Nanobody against an AMP-binding enzyme: what each replacement does at the interface

The target is an AMP-binding enzyme from Streptomyces aidingensis, and the chain used here may be only one domain of it. Enzymes of this family use ATP to activate carboxylic acids. All structures and binding effects below are computed by a structure prediction model that scores the interface; none is measured.

Target sequence: MTGRAGLGLSVRPGTLGAVDSYEGAATLVADSIPTEVTAVLRVEPGGPFPCWLGHLLGPDADLYDAYGATELRLELPSGRAGRVVPRQHHEGAGRLDVQGSGPAPF

The binder is a nanobody of 114 residues.

Starting binder sequence: QVQLVESGGGLVQAGGSLRLSCAASGSISRIYYTGWYRQAPGKQRELVAAITSSGTTNYADSVKGRFTLSRDNAKNTVYLQMNSLKPEDTAVYYCNVEGERDYWGQGTQVTVSS

Backbone model:
């Protein structure tokens, strides 16, 4: 059941509102080359420092090139941006896993 | 503790069809991505098809046009309809949910004979 956890949601006060996430349009800038992607991002809970991670969905060839880029930056429609480090390219499936570096842009 | 249960695997001749199902045994909070991976002997596990919480789907190039992912929110279940199967599709297929944590099923074998 994507997009909806079951009807009897279990909510703990500390869990609700403790994890930020973003799903939506974004621009991946790889060594100054922009690519439009869908970003699926979250803040990692329980860590001693603010960490964020997730994945990007887009044209497979562009993500392949981004995987090898020297510098990756993710720009959101809000105008905020964050640096990312590539973790894994799911070659042929148009998914690039990323780890955030520095503050989350969402 | 939530478990993912796959079903629908089996032996099929090339050109045939199978429908895989994945059901969750309970509620999963904050689902970000749900889908199917597969792993053939001696190969790394690869993404086959998946859907985001907002409904964005993506498919491996190798299965586009042949495989269709769907979901049934009322039954808490996702499906993978696999048509025009090829021997290269032979693998263990795993259901995956990326939520507050990663959930994986135990896998279901799909074997496509030539």
């Amino acid at each position: 059941m994507t997009g909806r956890a079951g009807l009897g949601l279990s909510v703990r006060p500390g869990t609700l509102g403790a994890v930020d996430s973003y799903e939506g349009a974004a621009t991946l800038v790889a060594d100054s080359i922009p690519t439009e992607v869908t970003a699926v991002l979250r803040v990692e809970p329980g860590g001693p420092f603010p960490c964020w991670l997730g994945h990007l969905l887009g044209p497979d060839a562009d993500l392949y090139d981004a995987y090898g880029a020297t510098e990756l930056r993710l720009e959101l429609p809000s105008g905020r941006a964050g640096r990312v480090v590539p973790r894994q390219h799911h070659e042929g499936a148009g998914r690039l896993d990323v780890q955030g570096s520095g503050p989350a842009p969402f | 503790q939530v478990q993912l249960v796959e079903s629908g695997g089996g032996l099929v001749q090339a050109g045939g069809s199978l429908r895989l199902s994945c059901a969750a045994s309970g509620s999963i909070s904050r689902i970000y991505y749900t889908g199917w991976y597969r792993q053939a002997p001696g190969k790394q596990r690869e993404l086959v098809a998946a859907i985001t919480s907002s409904g964005t789907t993506n498919y491996a190039d190798s299965v586009k046009g042949r495989f269709t992912l769907s979901r049934d929110n009322a039954k808490n279940t996702v499906y993978l309809q696999m048509n025009s199967l090829k021997p290269e599709d032979t693998a263990v297929y795993y259901c995956n949910v990326e939520g507050e944590r990663d959930y994986w099923g135990q896998g279901t074998q799909v074997t496509v004979s030539s």

Residues are numbered sequentially along each chain as shown, not by an antibody scheme.

The site is mostly a strand surface of mixed character. Target Glu23 is acidic, Arg42 and Arg95 are basic, and Leu57 is greasy, with His55 among them. A loop with Gly92 and Ala93 and a helix with Asp60 form one edge. In the starting model, binder Thr52, Ser53 and Ser54 in CDR2 all hydrogen-bond to Glu23. In CDR1, Arg30 bonds to Ser21 and the backbone of Val19, Tyr32 packs on Arg42, and Tyr33 packs on His55, Leu57 and Arg95. Glu98 in CDR3 forms a salt bridge with Arg95. At the edge, Leu47 packs on Ala93 and Arg95, Asn58 bonds to the backbone of Ala93, and Asp61 pairs with Gly92, backbone to backbone.

Each variant is built on the baseline, the best design so far, and takes its place only if predicted to bind better.

1. Variant I31A, T52Q, D102P: predicted target affinity versus the baseline is much lower. Thr52 bonds to Glu23 and packs on it, Ile31 only grazes target Ala5, and Asp102 in CDR3 has no lasting contact. With all three replaced, the model finds no placement it trusts, so the new contacts cannot be read. The longer Gln52 may fit poorly against Glu23, but the three replacements are not separated here. The starting design remains the baseline.

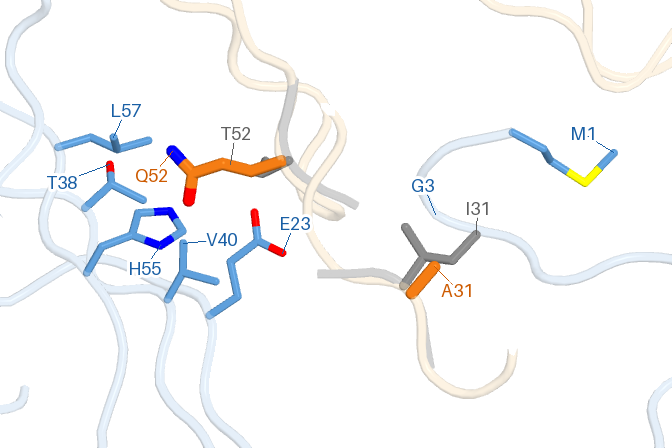
Close-up of I31A and T52Q laid onto the earlier pose, with the old side chains gray, the new ones orange and target residues including Glu23, Val40 and Leu57 blue. In every panel, a dashed line is a polar contact in that particular model; the text counts only contacts that most of the models share.

2. Assessed with S27D, the binder is predicted to underperform the baseline by a wide margin. Ser27 sits in CDR1 and has no steady contact with the target. Asp27 brings a negative charge, and the model no longer places the binder with confidence. The contacts do not explain so large an effect. The baseline is unchanged.

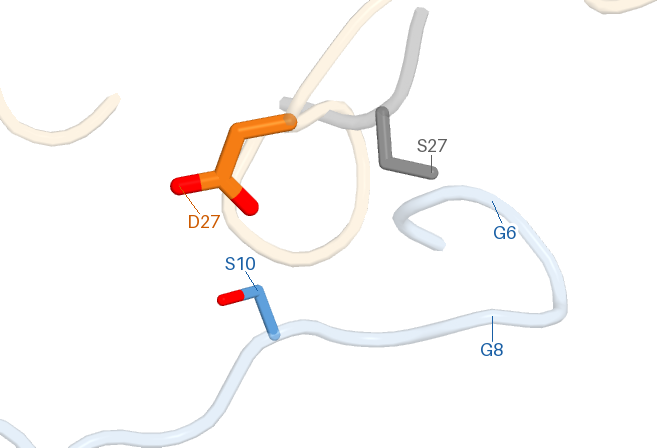
Close-up of S27D laid onto the earlier pose, near target Gly6, Gly8 and Ser10.

3. Taken alone, the S54G variant is predicted to bind the target more tightly than the baseline. Ser54, in CDR2, bonds to Glu23 through both its backbone and its side chain. Gly54 keeps the backbone bond and gives up the other. The pose shifts: Thr52 now also packs on target Val40, while Ser53 loses its bond to Glu23. The Ser54 hydroxyl is probably dispensable, and the new greasy contact at Val40 may help repay the lost bonds. This variant becomes the baseline.

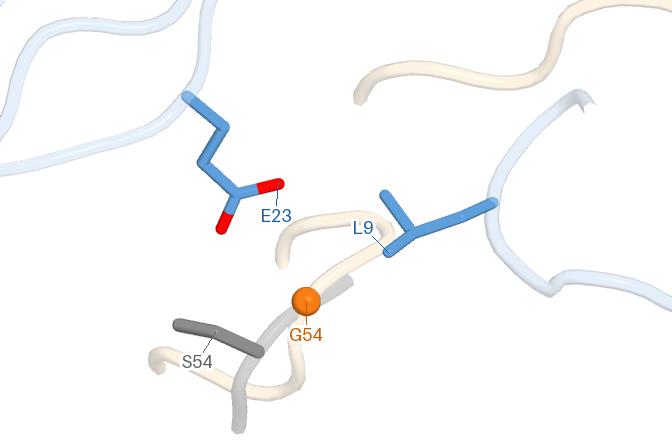
Close-up of S54G, with target Leu9 and Glu23.

4. Bearing R30S, Y33A and G99A together, the binder is predicted to bind the target much less strongly. In the current baseline, Arg30 forms a salt bridge with target Asp20, Tyr33 packs on His55, Leu57 and Arg95, and Gly99 in CDR3 lies lightly against Arg42. The variant has no reliable pose. Losing a charge partner and a large aromatic side chain together could plausibly cost this much, though the trial cannot say which matters more. The S54G design stays the baseline.

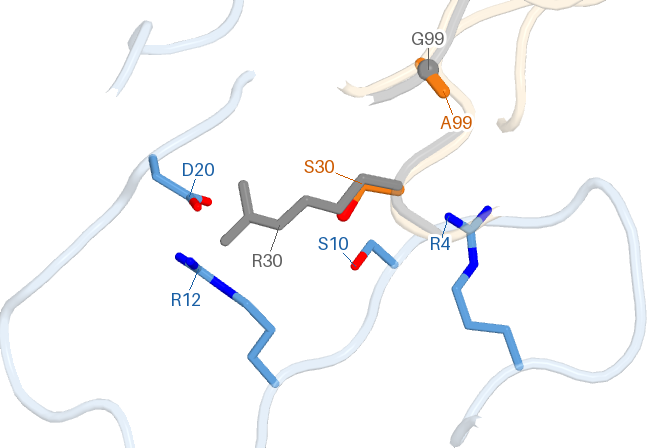
Close-up of R30S and G99A laid onto the earlier pose, with target Arg4, Ser10, Arg12 and Asp20.

5. Variant Y32I: predicted target affinity versus the baseline is much lower. Tyr32 packs on Arg42. Ile32 still does so and adds Val40, and as the pose shifts Ser53 regains its bond to Glu23. The contact list therefore looks no poorer, and it does not account for the drop. One possible reason is that isoleucine lacks the aromatic ring that tyrosine offers to the charged arginine. The replacement is dropped.

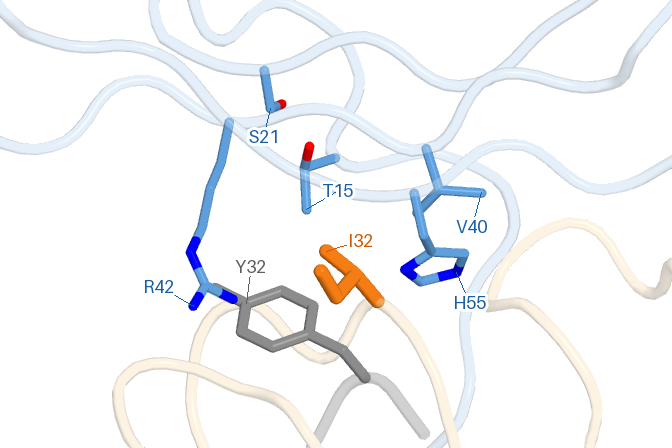
Close-up of Y32I, with target Ser21, Val40, Arg42 and His55 among the residues drawn.

6. Assessed with S29R, Y33W and Y59D, the binder is predicted to fall far short of the baseline. Ser29 has no steady contact, Tyr33 packs on His55, Leu57 and Arg95, and Tyr59 in CDR2 lies loosely by Gly92 and Ala93. No trustworthy pose results. Trp33 is still aromatic but bulkier, and Asp59 swaps a ring for a negative charge; either might disturb the fit, and nothing here separates them. The baseline holds.

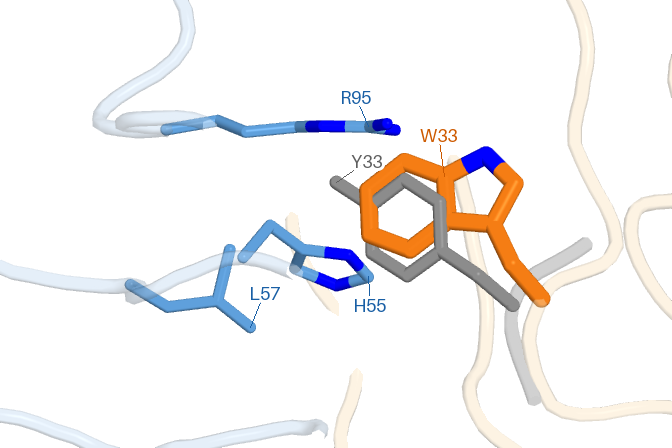
Close-up of Y33W, with target His55, Leu57 and Arg95.

7. Taken alone, the R30S variant is predicted to bind the target less tightly than the baseline. Arg30 forms the salt bridge with Asp20, and the short, uncharged Ser30 makes no steady contact. Losing that charge pairing is the likely reason. The drop is clear but smaller than the one in trial 4, where the same replacement came with two others. Arg30 stays in the baseline.

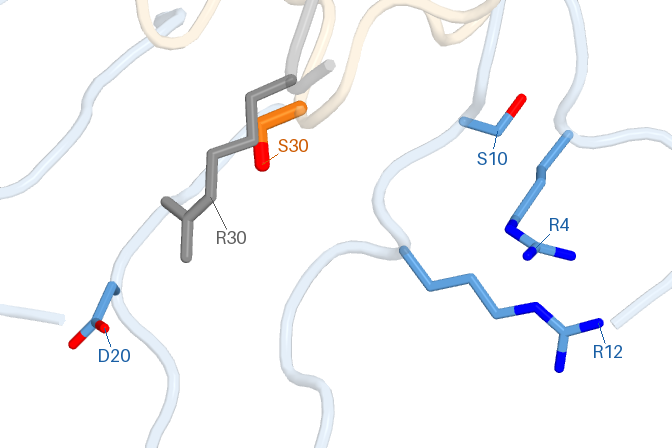
Close-up of R30S, with target Arg4, Ser10, Arg12 and Asp20.

8. Bearing the Y33A substitution, the binder is predicted to bind the target much less strongly. Tyr33 covers His55, Leu57 and Arg95. Ala33 has almost no side chain to replace it, and the model loses confidence in the pose. The lost aromatic bulk is a reasonable explanation. This replacement alone is enough for a large predicted loss, which bears on the combination in trial 4. Tyr33 is kept.

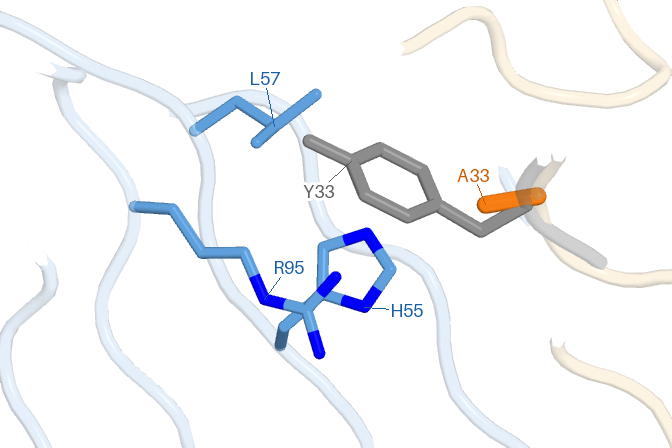
Close-up of Y33A laid onto the earlier pose, with target His55, Leu57 and Arg95.

9. Variant Y33I: predicted target affinity versus the baseline is much lower. Where Tyr33 packs on His55, Leu57 and Arg95, Ile33 only skims His55 and Arg95 and has no listed contact with Leu57. Greasy character alone seems insufficient here; the larger aromatic side chain probably matters. The baseline does not move.

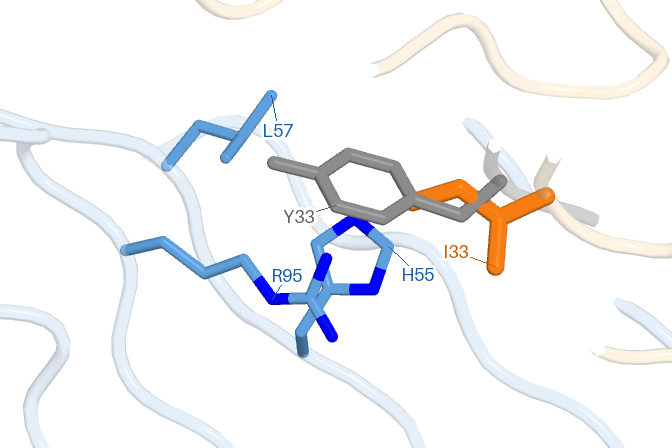
Close-up of Y33I, with target His55, Leu57 and Arg95.

10. Assessed with G55Y, the binder is predicted to underperform the baseline severely. Gly55, in CDR2, rests lightly near Glu23. Tyr55 puts a large ring where there was no side chain, and no dependable pose emerges. Crowding is a plausible cause, given the difference in size. Gly55 is retained.

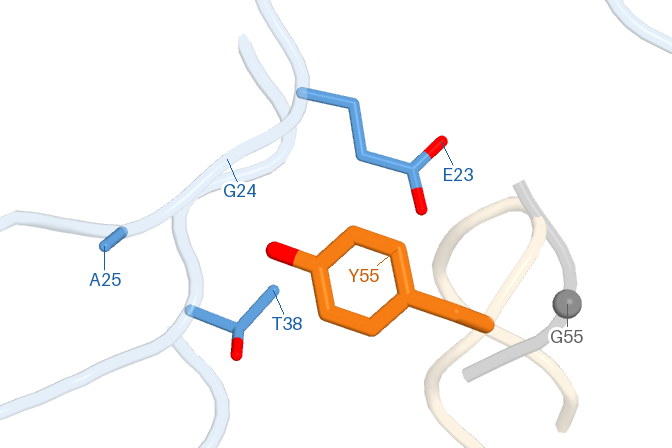
Close-up of G55Y laid onto the earlier pose, with target Glu23, Gly24, Ala25 and Thr38.

11. Carrying I28Y, I31E and Y32W, the variant is predicted to bind the target far less tightly than the baseline. Ile28 and Ile31 have no steady contact in the baseline, while Tyr32 packs on Arg42. The new placement is too uncertain to read. Trp32 keeps an aromatic ring but is larger and lacks the hydroxyl, and Glu31 adds a negative charge; their shares in the loss are unknown. The baseline stands.

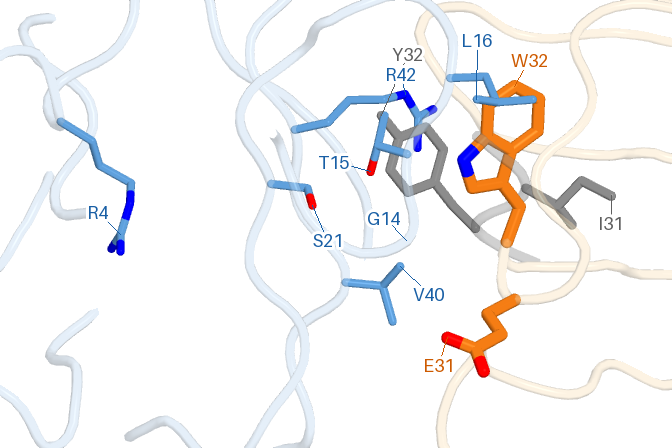
Close-up of I31E and Y32W, with target Ser21, Val40 and Arg42 among the residues drawn.

12. Bearing the T34P substitution, the binder is predicted to bind the target much less strongly. Thr34 lies at the end of CDR1 and has no steady contact with the target. With Pro34, the model cannot settle the pose. An effect within the binder itself is possible, but the contacts do not show one. Thr34 remains.

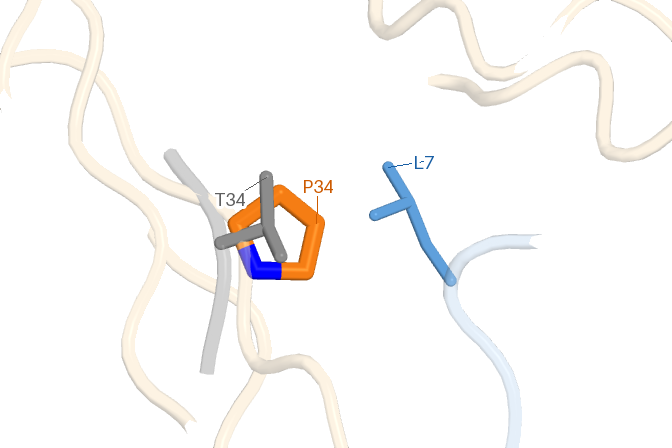
Close-up of T34P laid onto the earlier pose, with target Leu7.

13. Variant R30S, S53R, T56I: predicted target affinity versus the baseline is higher. Ser30 again gives up the salt bridge with Asp20. Arg53 forms a backbone hydrogen bond to Glu23, where Ser53 only brushed it, and Ile56 touches Glu23, Thr38 and Leu57 as lightly as Thr56 did. Tyr32 gains packing on Ser21, while Thr52 loses Val40. Since R30S alone is predicted to weaken binding, the other two presumably compensate, perhaps because Arg53 returns a positive charge to an acidic area. Their shares are not separated. All three replacements join the baseline.

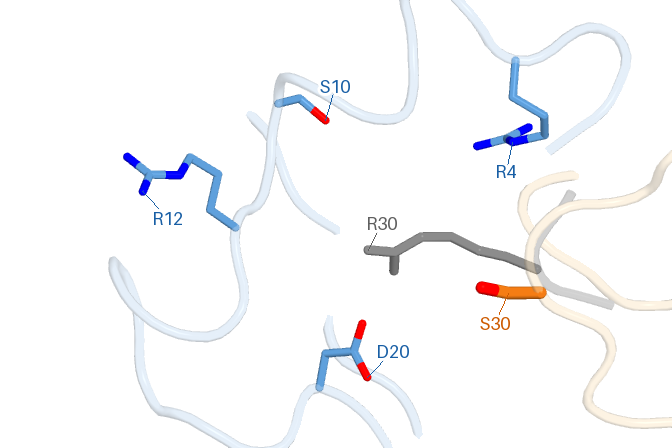
Close-up of R30S in the variant that also carries S53R and T56I, with target Arg4, Ser10, Arg12 and Asp20.

14. Assessed again on the new baseline, Y32I is predicted to leave the binder far behind it. Tyr32 now packs on Ser21 and Arg42; Ile32 exchanges Ser21 for Val40 and keeps Arg42. The pose shifts, and Tyr33 loses its packing on Leu57. As in trial 5, isoleucine finds greasy contact but lacks the polar, aromatic character that probably suits this spot. Tyr32 stays.

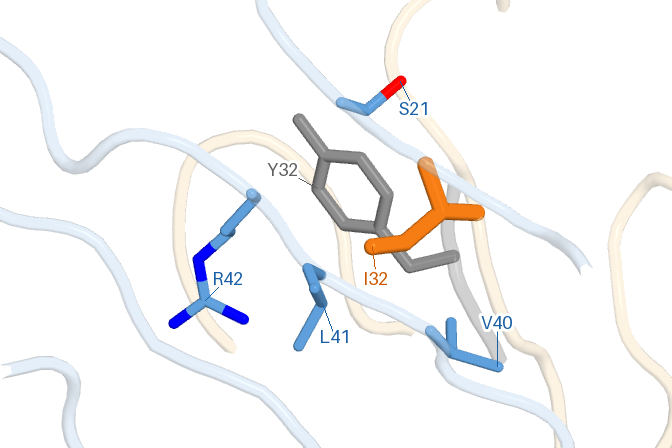
Close-up of Y32I, with target Ser21, Val40, Leu41 and Arg42.

15. Taken alone, the T52N variant is predicted to bind the target far less tightly than the baseline. Thr52 bonds to Glu23 and packs on it. Asn52 is also polar, but it carries a larger amide group in place of the hydroxyl, and the model offers no firm pose. That difference in size may be what the site does not accept. Thr52 is kept.

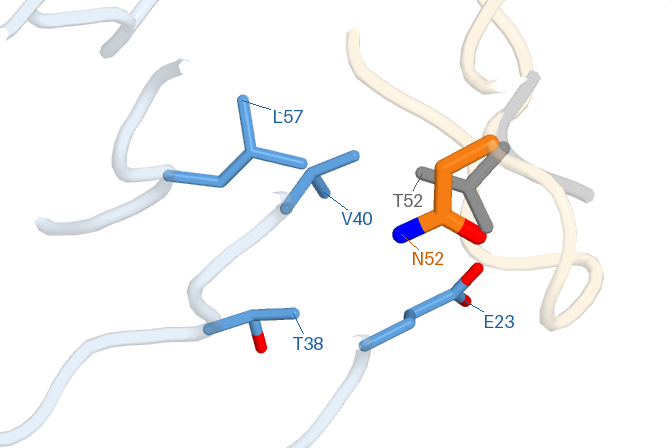
Close-up of T52N laid onto the earlier pose, with target Glu23, Thr38, Val40 and Leu57.

16. Bearing the T52S substitution, the binder is predicted to bind the target more strongly. Ser52 keeps the hydrogen bond to Glu23 and packs on Val40 instead of Glu23. The pose shifts: Tyr32 gains a hydrogen bond to Asp20, Tyr37 gains one to Arg95, and Tyr33 trades Leu57 and Arg95 for Val40. Glu98 lets go of its salt bridge with Arg95. Serine is smaller yet keeps the hydroxyl, which may allow this closer rearrangement. The variant becomes the baseline.

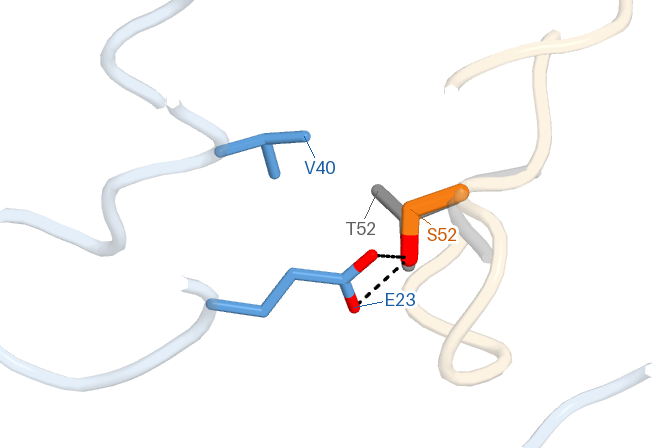
Close-up of T52S, with the old binder laid onto the new pose, and target Glu23 and Val40.

The best design overall is this last one, with R30S, T52S, S53R, S54G and T56I relative to the start. Its predicted binding is far better than the starting design's, and its modelled interface is confident. Arg53 now forms a salt bridge with Asp20, Ile56 packs on Thr38, and Glu98 pairs with Arg42 and hydrogen-bonds to His55.

Final binder sequence: QVQLVESGGGLVQAGGSLRLSCAASGSISSIYYTGWYRQAPGKQRELVAAISRGGITNYADSVKGRFTLSRDNAKNTVYLQMNSLKPEDTAVYYCNVEGERDYWGQGTQVTVSS

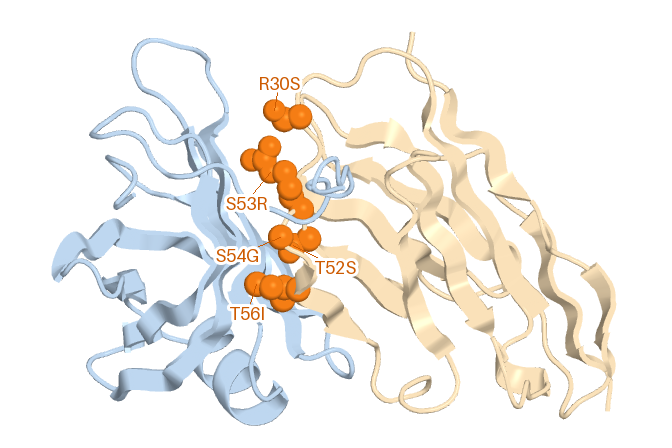
The whole final complex, with the target pale blue, the binder pale orange and the side chains that differ from the start as orange spheres.

What this target wants from a binder

The predictions favor tyrosine at binder positions 32 and 33. Tyr32 meets Ser21, Arg42 and finally Asp20, and isoleucine fails there on two baselines. At 33, both alanine and isoleucine fail alone. Tryptophan at either position appears only in losing combinations, so it remains open.

Facing Glu23, position 52 favors a small side chain with a hydroxyl: serine does better than threonine, and asparagine does much worse. Glutamine also loses, though only in company. Position 54 favors glycine, whose backbone bond to Glu23 is enough.

The acidic pair Asp20 and Glu23 appears to welcome a positive charge. Arg30 supplies it in the earlier baseline, and Arg53 does so in the final design. Serine at 30 is tolerated alongside S53R and T56I but costs binding without them. Arg53 and Ile56 are supported only as part of that group.

Glu98 suits the basic side of the site, Arg42 and Arg95, while Leu47, Asn58 and Asp61 hold the edge near Ala93 and Gly92. None of these four is tested by replacement, so their value is inferred from contacts alone. Asp61 also sits close to target Asp60, a like charge that could be a weakness.

The predictions advise against a bulky side chain at 55, aspartate at 27 and proline at 34. The last two positions do not touch the target steadily, a reminder that a residue away from the interface can still matter to the predicted pose.